The target was a Pirin family protein from Sphingomonas.

The site combined a strand and loop at the target's N terminus with strands and loops near its C terminus. The starting design, a 72-residue minibinder, paired the backbone of its first strand with both regions, while side chains from elsewhere in its fold reached aromatic and charged residues nearby. All structures and binding changes here were computed predictions, not measurements.

Target sequence: MEALHHFCFAGYHALGREGWGLLSVLNHVTLAPHAGLRPQPIDGVEQVLIVRKGAIAHSGSMGGNCRTLAGEVELISPGPGITHADVNPSARTAEYIEIRIRCDDPGERAQRKTVKFPGQDQNGELILFASGLLEDRPAMVLHAPARLSAARVPTGGTLEYAPFPGRHVYILSLKGQLAVNGIAIDQLEGAAVADEPLLRIKAKQFAEMLIIDTP

Starting binder: SIYFFYINEVEYGGVNFIWSVDKNEKGEKDIEIEISDKYYELFLEVLKKKFPLAKLVKKEGNKYIFFQPRKN

This is the structural model for those sequences.
Amino acid sequence: MEALHHFCFAGYHALGREGWGLLSVLNHVTLAPHAGLRPQPIDGVEQVLIVRKGAIAHSGSMGGNCRTLAGEVELISPGPGITHADVNPSARTAEYIEIRIRCDDPGERAQRKTVKFPGQDQNGELILFASGLLEDRPAMVLHAPARLSAARVPTGGTLEYAPFPGRHVYILSLKGQLAVNGIAIDQLEGAAVADEPLLRIKAKQFAEMLIIDTP
Amino acid sequence: SIYFFYINEVEYGGVNFIWSVDKNEKGEKDIEIEISDKYYELFLEVLKKKFPLAKLVKKEGNKYIFFQPRKN
């Protein structure tokens, strides 16, 4: 069992590493069969779970028997607050990305939605799959002014991303090596970006990426 | 500006190892862990799997600092 944390968490502190903009949690987790943590209170954030291998189930106050499978993404909007833990319900190792984005104006009730993770068939196109901005339909609705995009890019492919001024952008390689403005990002590494008016992203090998854009 | 930082957490040999990595724009990595000296050799087994070029450059009490040059 292992985890890669992009920011500080309980039991580990590093000054200035508590988050990036509204992004407060970004973890890559490998979870053993039937393993899970005790449910903990969660509020003041929007949670996105991207399952890469196996399945993850919710344990906590929202109940239910729903599983998020490989190739799917789950959004949990805690509203006024819930208890929650990620549990591997199966006999196989699970692998997932956990994202939490701070939210000042949560919804009135807790909500959960699971959809297919976009872009299984993409040819280097960024797909915006979750957003707090009204004009970004059909993306899943976040209760935070954040934008989450993904792409699958063939070897040598390029993308450009132009954040609005003042945004905090986090670029994660889900698979393969990328370069962002000529600086290498290995698989499962992330680049925290500010004050760059244009990001030129190149796939040095077949790559999958996630872009998290917040104020 | 572009910044790189992350924290590895690995359970190995009954020990939960937690260490940080800072990467610069040249792709060089500073790796830092605080562990008891008795777990150092076990940690090296874990470290070699993820950072095969890392070399110890400083030890301050229970804090071990490694440097990994760019692989390219």

A script chose the swaps, and each design was compared with its parent sequence, meaning the best one so far. Residues belong to the binder unless marked as the target's.

## Design 1: positions 9 and 22

The predicted verdict on p.Glu9Ile + p.Asp22Tyr was a greatly impaired binder. In the parent sequence, Glu9 on strand 1 paired its backbone with target Ala3 and hydrogen bonded to target His5, while Asp22 on strand 2 formed a salt bridge with target Arg17. The variant could not be placed reliably on the target. Removing both carboxylates plausibly cost polar anchoring, but their effects could not be separated. Neither swap was kept.

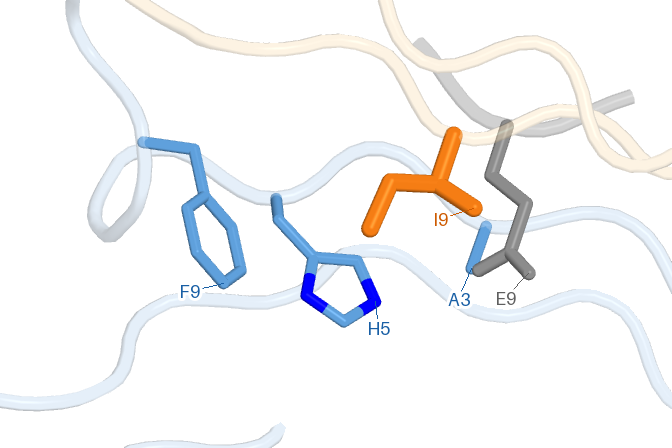
The p.Glu9Ile swap, with the old side chain in gray, the new one in orange, and target Ala3, His5 and Phe9 in blue. The close-ups each come from a single predicted structure, whose polar contacts are dashed; only those that persist from model to model count as bonds in the text.

## Design 2: positions 18 and 50

For p.Ile18Ser + p.Lys50Tyr, the computed change in binding was a decrease. Ile18 on strand 2 had rested against target Phe9 and Tyr12. The small, polar serine only grazed that tyrosine, and Ile7 also lost contact with target Phe9. On helix 1, Tyr50 replaced a salt bridge to target Glu2 with a hydrogen bond and packing. Either thinner hydrophobic cover or the missing charge pair could have been responsible, and the parent sequence stayed.

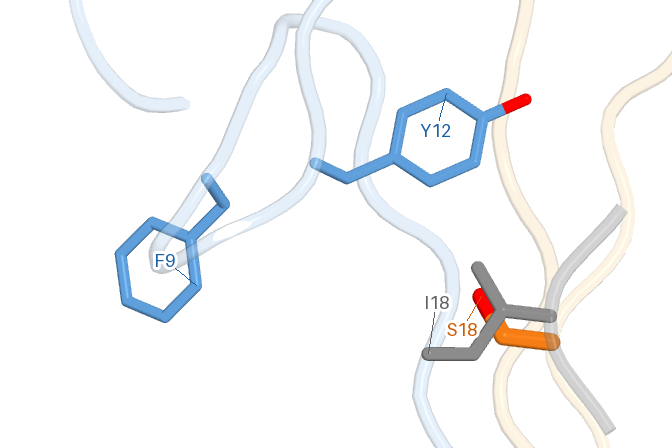
The p.Ile18Ser swap beside target Phe9 and Tyr12.

## Design 3: positions 3 and 9

Incorporating p.Tyr3Leu + p.Glu9Leu was predicted to reduce affinity. On strand 1, Leu3 preserved the tyrosine's contact with target Trp20 and its backbone pairing with target Ala192. Leu9 still paired with target Ala3 and now touched target Phe9, but its side chain could not hydrogen bond to target His5. Tyr6 also lost its hydrogen bond to target Glu189. Intact backbone pairing was apparently not enough to make up for the altered side chains. Both swaps were dropped.

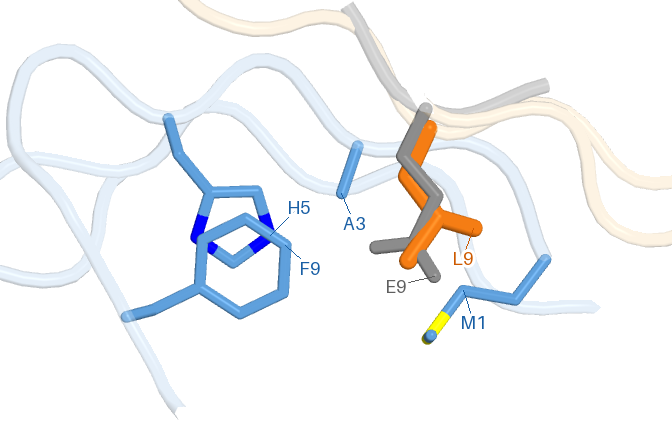
The p.Glu9Leu swap with target Met1, Ala3, His5 and Phe9.

## Design 4: position 29

On its own, p.Lys29Ser seemed to hurt predicted binding. Lys29 had reached from strand 3 to form salt bridges with target Asp186 and Glu189, whereas the short, neutral serine made no lasting contact. Lys23 picked up a bridge to target Asp186 but gave up its hydrogen bond to the backbone of target Ala184. This acidic patch probably favored having both lysines nearby, and Lys29 stayed.

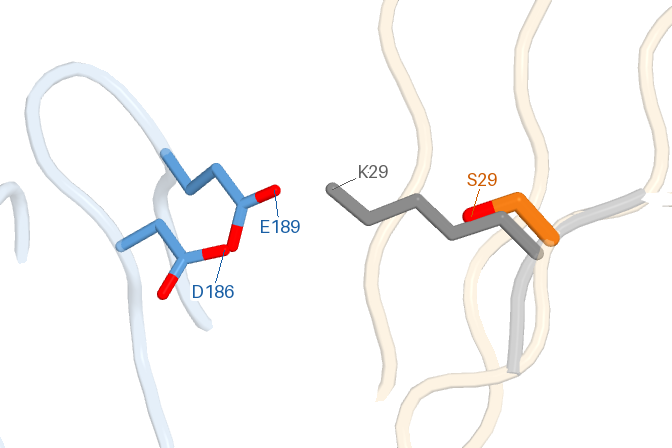
The p.Lys29Ser swap with target Asp186 and Glu189.

## Design 5: position 10

The p.Val10Ile variant came out as a roughly equivalent binder in the prediction. Both valine and isoleucine lay against target Glu2 from strand 1. Both are branched residues that suit a strand, and the extra methyl group found no new partner. The parent sequence kept Val10.

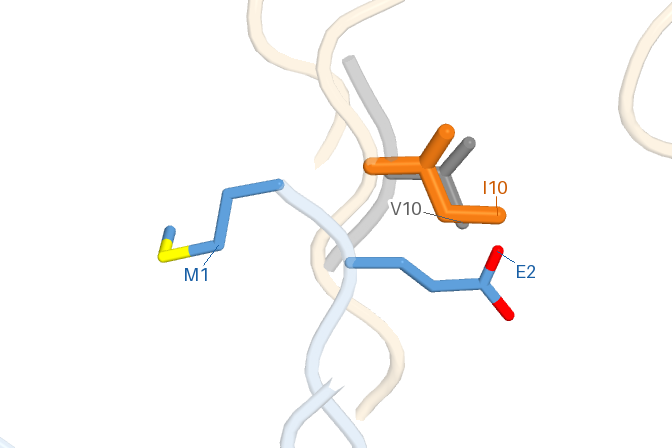
The p.Val10Ile swap near target Met1 and Glu2.

## Design 6: positions 2, 6, 9 and 25

Modelled binding decreased with p.Ile2Trp + p.Tyr6Lys + p.Glu9Lys + p.Glu25Val. Previously, Ile2 had touched target Ile183 and Val193, Tyr6 had contacted target Leu4 and Glu189, Glu9 had bonded to target Ala3 and His5, and the loop residue Glu25 had leaned on target Ile183. No dependable bound arrangement emerged for the variant. With bulk and charge changing together, no single swap could be blamed, and none was kept.

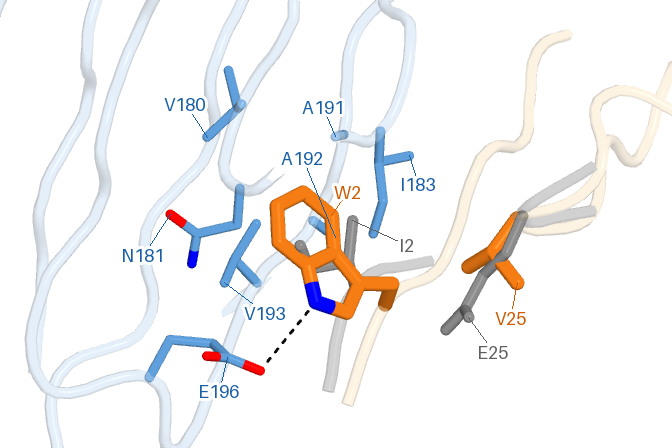
The p.Ile2Trp + p.Glu25Val swaps with target residues including Val180, Ile183, Val193 and Glu196.

## Design 7: positions 1, 8, 11 and 33

Introducing p.Ser1Met + p.Asn8Phe + p.Glu11Asp + p.Ile33Val was predicted to boost affinity. On strand 1, Asn8 had only brushed target Ala3 and Leu4, while Phe8 set its ring against that leucine. Asp11 turned a marginal contact with target Met1 into a hydrogen bond between backbones, and Glu9 gained packing against the same methionine. Lys23 added a salt bridge to target Asp186.

The binder's new Met1 retained serine's backbone bonds to target Ala194 and Glu196, and position 33 on strand 3 remained out of steady contact. Added hydrophobic packing and longer strand pairing were the likeliest explanations, although no swap was isolated. All four entered the parent sequence.

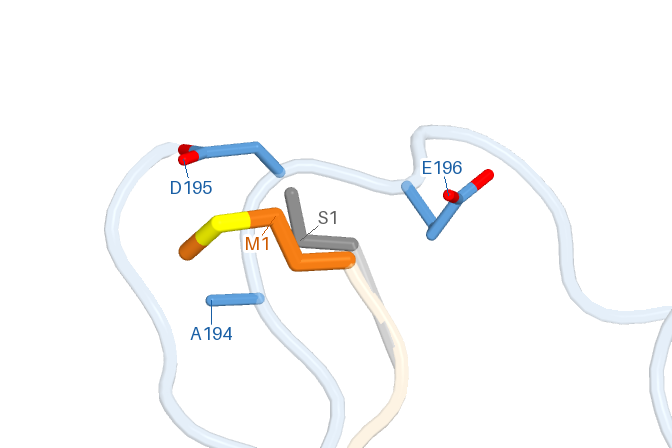
The p.Ser1Met swap with target Ala194, Asp195 and Glu196.

## Design 8: positions 34 and 51

The pair p.Glu34Asp + p.Phe51Leu appeared to help computed binding. Neither position 34 on strand 3 nor position 51 in a loop had a persistent target contact before or after, and Lys23 lost its bridge to target Asp186. The contacts did not explain the gain. Both swaps were carried forward.

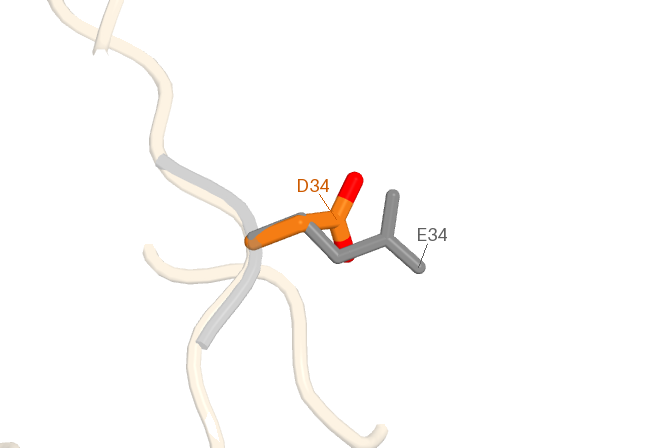
The p.Glu34Asp swap, with no target residue close enough to be drawn.

## Design 9: positions 23 and 71

The prediction rated p.Lys23Tyr + p.Lys71Gln an impaired binder. Lys23 on strand 2 had formed a salt bridge with target Glu189 and a hydrogen bond to the backbone of target Ala184. Tyr23 still touched that glutamate and bonded to the backbone of target Gly190 instead, but offered no positive charge. In its loop, Gln71 lost only a faint contact with target Asp186. The lost charge pair at position 23 was therefore the more plausible cause. The parent sequence stayed.

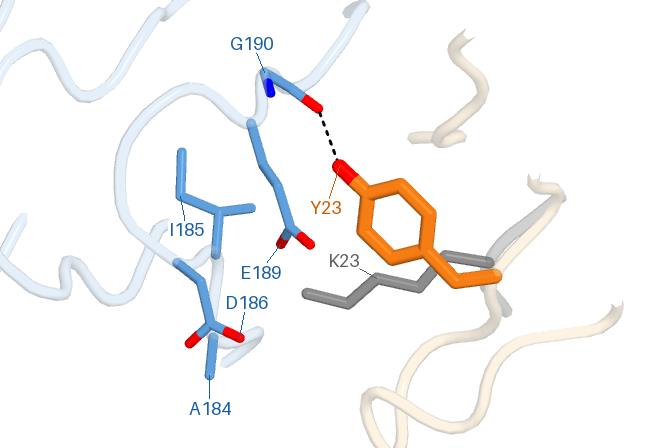
The p.Lys23Tyr swap with target Ala184, Ile185, Asp186, Glu189 and Gly190.

## Design 10: positions 5 and 71

For p.Phe5Val + p.Lys71Ile, the predicted change in binding was a large decrease. Phe5 on strand 1 had lain against target Tyr12 and Arg17, but the smaller valine reached only the arginine. Among other shifts, the salt bridge from Asp22 to target Arg17 disappeared, suggesting that the ring had helped position the arginine. Ile71 gave up the lysine's glancing contact with target Asp186 and could also have contributed. Neither swap was kept.

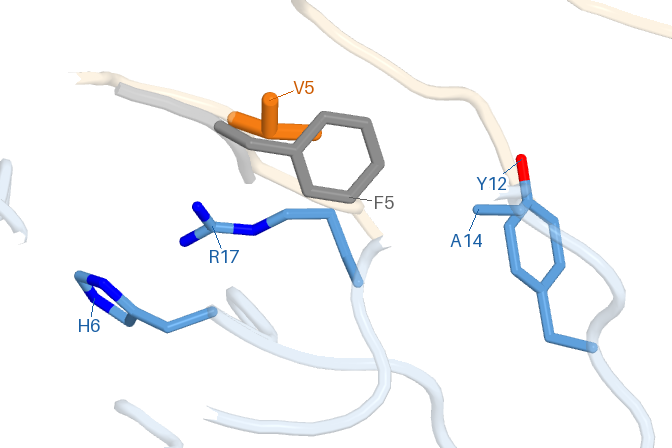
The p.Phe5Val swap with target His6, Tyr12, Ala14 and Arg17.

## Design 11: position 23

Incorporating p.Lys23Ile lowered the expected affinity. Isoleucine scarcely reached target Glu189, losing both the salt bridge to it and the hydrogen bond to target Ala184. Ile2 also came away from target Ile183, and Arg70 ended up near the similarly charged target Lys204. Together with the earlier tyrosine variant, this single swap suggested that position 23 suited a long, positive side chain. Lys23 stayed.

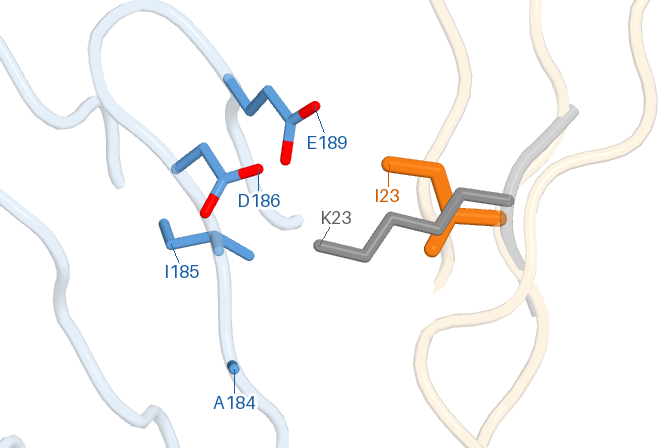
The p.Lys23Ile swap with target Ala184, Ile185, Asp186 and Glu189.

## Design 12: positions 5, 7, 8 and 11

Together, p.Phe5Ile + p.Ile7Met + p.Phe8Leu + p.Asp11Asn seemed to hurt modelled binding badly. Much of strand 1 held its place: Leu8 still touched target Leu4, Asn11 still paired with target Met1, and Met7 added packing against target His5 and Phe7. Ile5 gained a backbone hydrogen bond to target Arg17 but lost contact with target Tyr12.

Elsewhere, Glu9 left target Phe9, Ser20 lost its hydrogen bond to target Tyr12, and Asp22 again lost its bridge to target Arg17. The resemblance to design 10 pointed toward the missing Phe5 ring, without proving it. All four swaps were dropped.

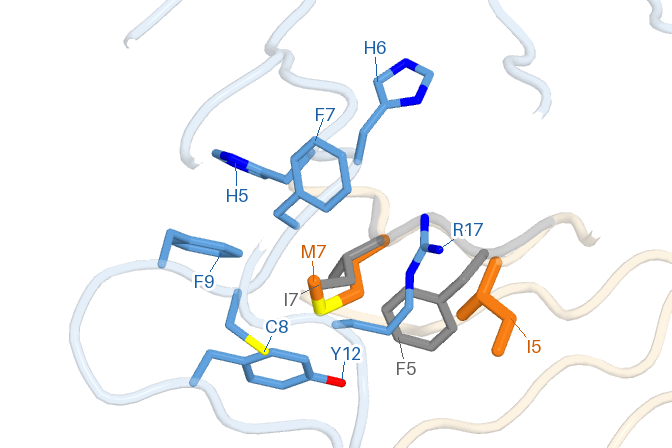
The p.Ile7Met + p.Phe5Ile swaps with target residues including His5, Phe7, Phe9, Tyr12 and Arg17.

## Design 13: position 22

The computed verdict on p.Asp22Glu was an essentially equivalent binder. The longer glutamate preserved the salt bridge to target Arg17, whose flexible side chain could apparently accommodate either acid. Extra packing by the binder's Met1 and Tyr3 brought no clear benefit, and the parent sequence kept Asp22.

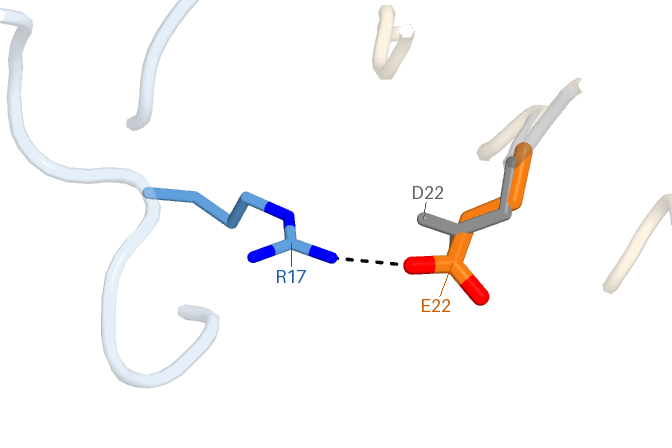
The p.Asp22Glu swap beside target Arg17.

## Design 14: positions 6, 7, 9 and 23

Predicted binding fell sharply with p.Tyr6Phe + p.Ile7Val + p.Glu9Asp + p.Lys23Ile. These swaps removed the hydroxyl from Tyr6, which had bonded to target Glu189, trimmed the side chain touching target Phe9 and Tyr12, and shortened the acid that reached target His5. They also repeated the unfavorable replacement of Lys23. The three conservative swaps may have compounded that loss, but the modelled complex was too uncertain to show new contacts. The parent sequence stayed.

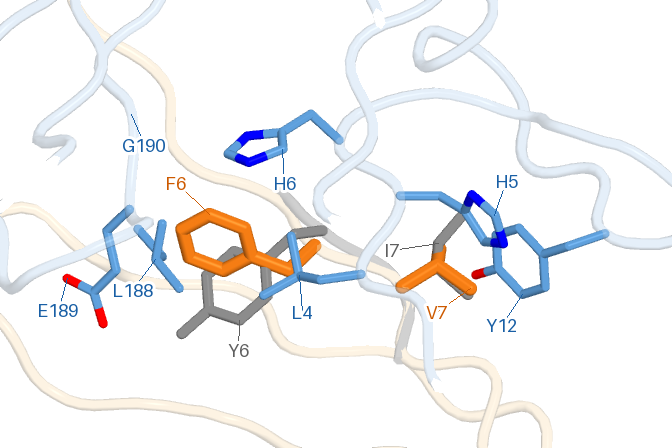
The p.Ile7Val + p.Tyr6Phe swaps with target residues including Leu4, His5, Tyr12 and Glu189.

## Design 15: position 7

Introducing p.Ile7Tyr was predicted to leave affinity about the same. Tyr7 kept the backbone pairing with target His5 and the contacts with target Phe9 and Tyr12, and added packing against target His5 and Phe7. Meanwhile, Glu9 lost contact with target Phe9, and Ser20 lost its hydrogen bond to target Tyr12. Gains and losses may have cancelled, and Ile7 was retained.

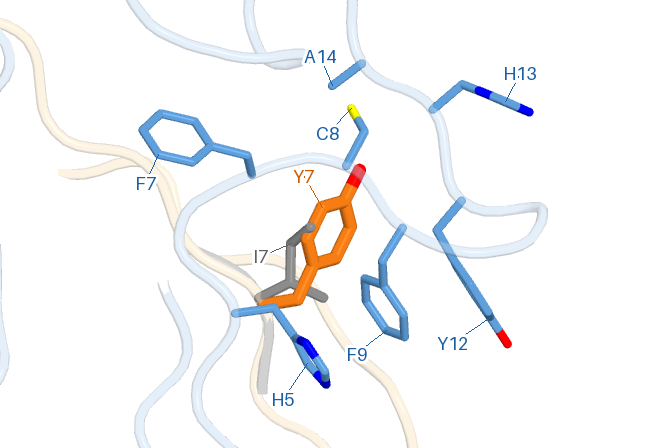
The p.Ile7Tyr swap with target residues including His5, Phe7, Phe9 and Tyr12.

## Design 16: position 2

The single swap p.Ile2Phe seemed to help predicted binding. Near the start of strand 1, Ile2 had touched target Ile183 and Val193. Phe2 kept both and also reached target Val180, Asn181 and Glu196, so its ring probably filled this partly hydrophobic patch more completely. Further along, Tyr3 gained packing against target Ala192, while Tyr6 met target His6 and moved its hydrogen bond from target Glu189 to the backbone of target Gly190. Tryptophan at position 2 had been tried only alongside other swaps, leaving the size limit unknown. Phe2 was kept.

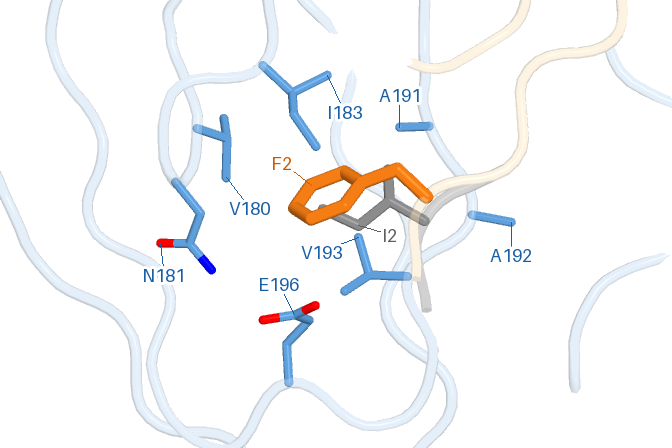
The p.Ile2Phe swap with target residues including Val180, Asn181, Ile183, Val193 and Glu196.

## What the predictions favored

Design 16 was the best overall, with far better predicted binding than the start and a confidently modelled interface. It carried p.Ser1Met + p.Ile2Phe + p.Asn8Phe + p.Glu11Asp + p.Ile33Val + p.Glu34Asp + p.Phe51Leu.

Final binder: MFYFFYIFEVDYGGVNFIWSVDKNEKGEKDIEVDISDKYYELFLEVLKKKLPLAKLVKKEGNKYIFFQPRKN

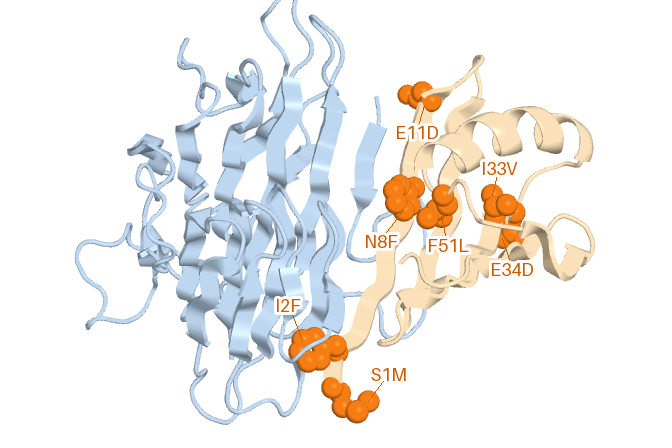
The whole final complex, with the target in pale blue, the binder in pale orange, and side chains that differ from the start as orange spheres.

The predictions favored a long first strand, paired through positions 1 and 3 with target Ala194 and Ala192, and through positions 7, 9 and 11 with target His5, Ala3 and Met1. Aromatic residues at positions 2 to 6 and 8 supplied much of the packing. The evidence was cleanest for Phe2, while support for Phe5 and Phe8 came from combined swaps. Ile7 and Ile18 covered target Phe9 and Tyr12, with tyrosine tolerated at position 7, and either valine or isoleucine served at position 10.

Around that strand, the predictions favored matched polar partners: lysines at 23 and 29 by target Asp186 and Glu189, and either acid at 22 for target Arg17. Less directly, they supported Glu9 for target His5 and Lys50 for target Glu2. The swaps to avoid were neutral replacements for Lys23 or Lys29 and, on the evidence of combined swaps only, aliphatic residues at position 5, a small polar residue at 18, and replacements for Glu9.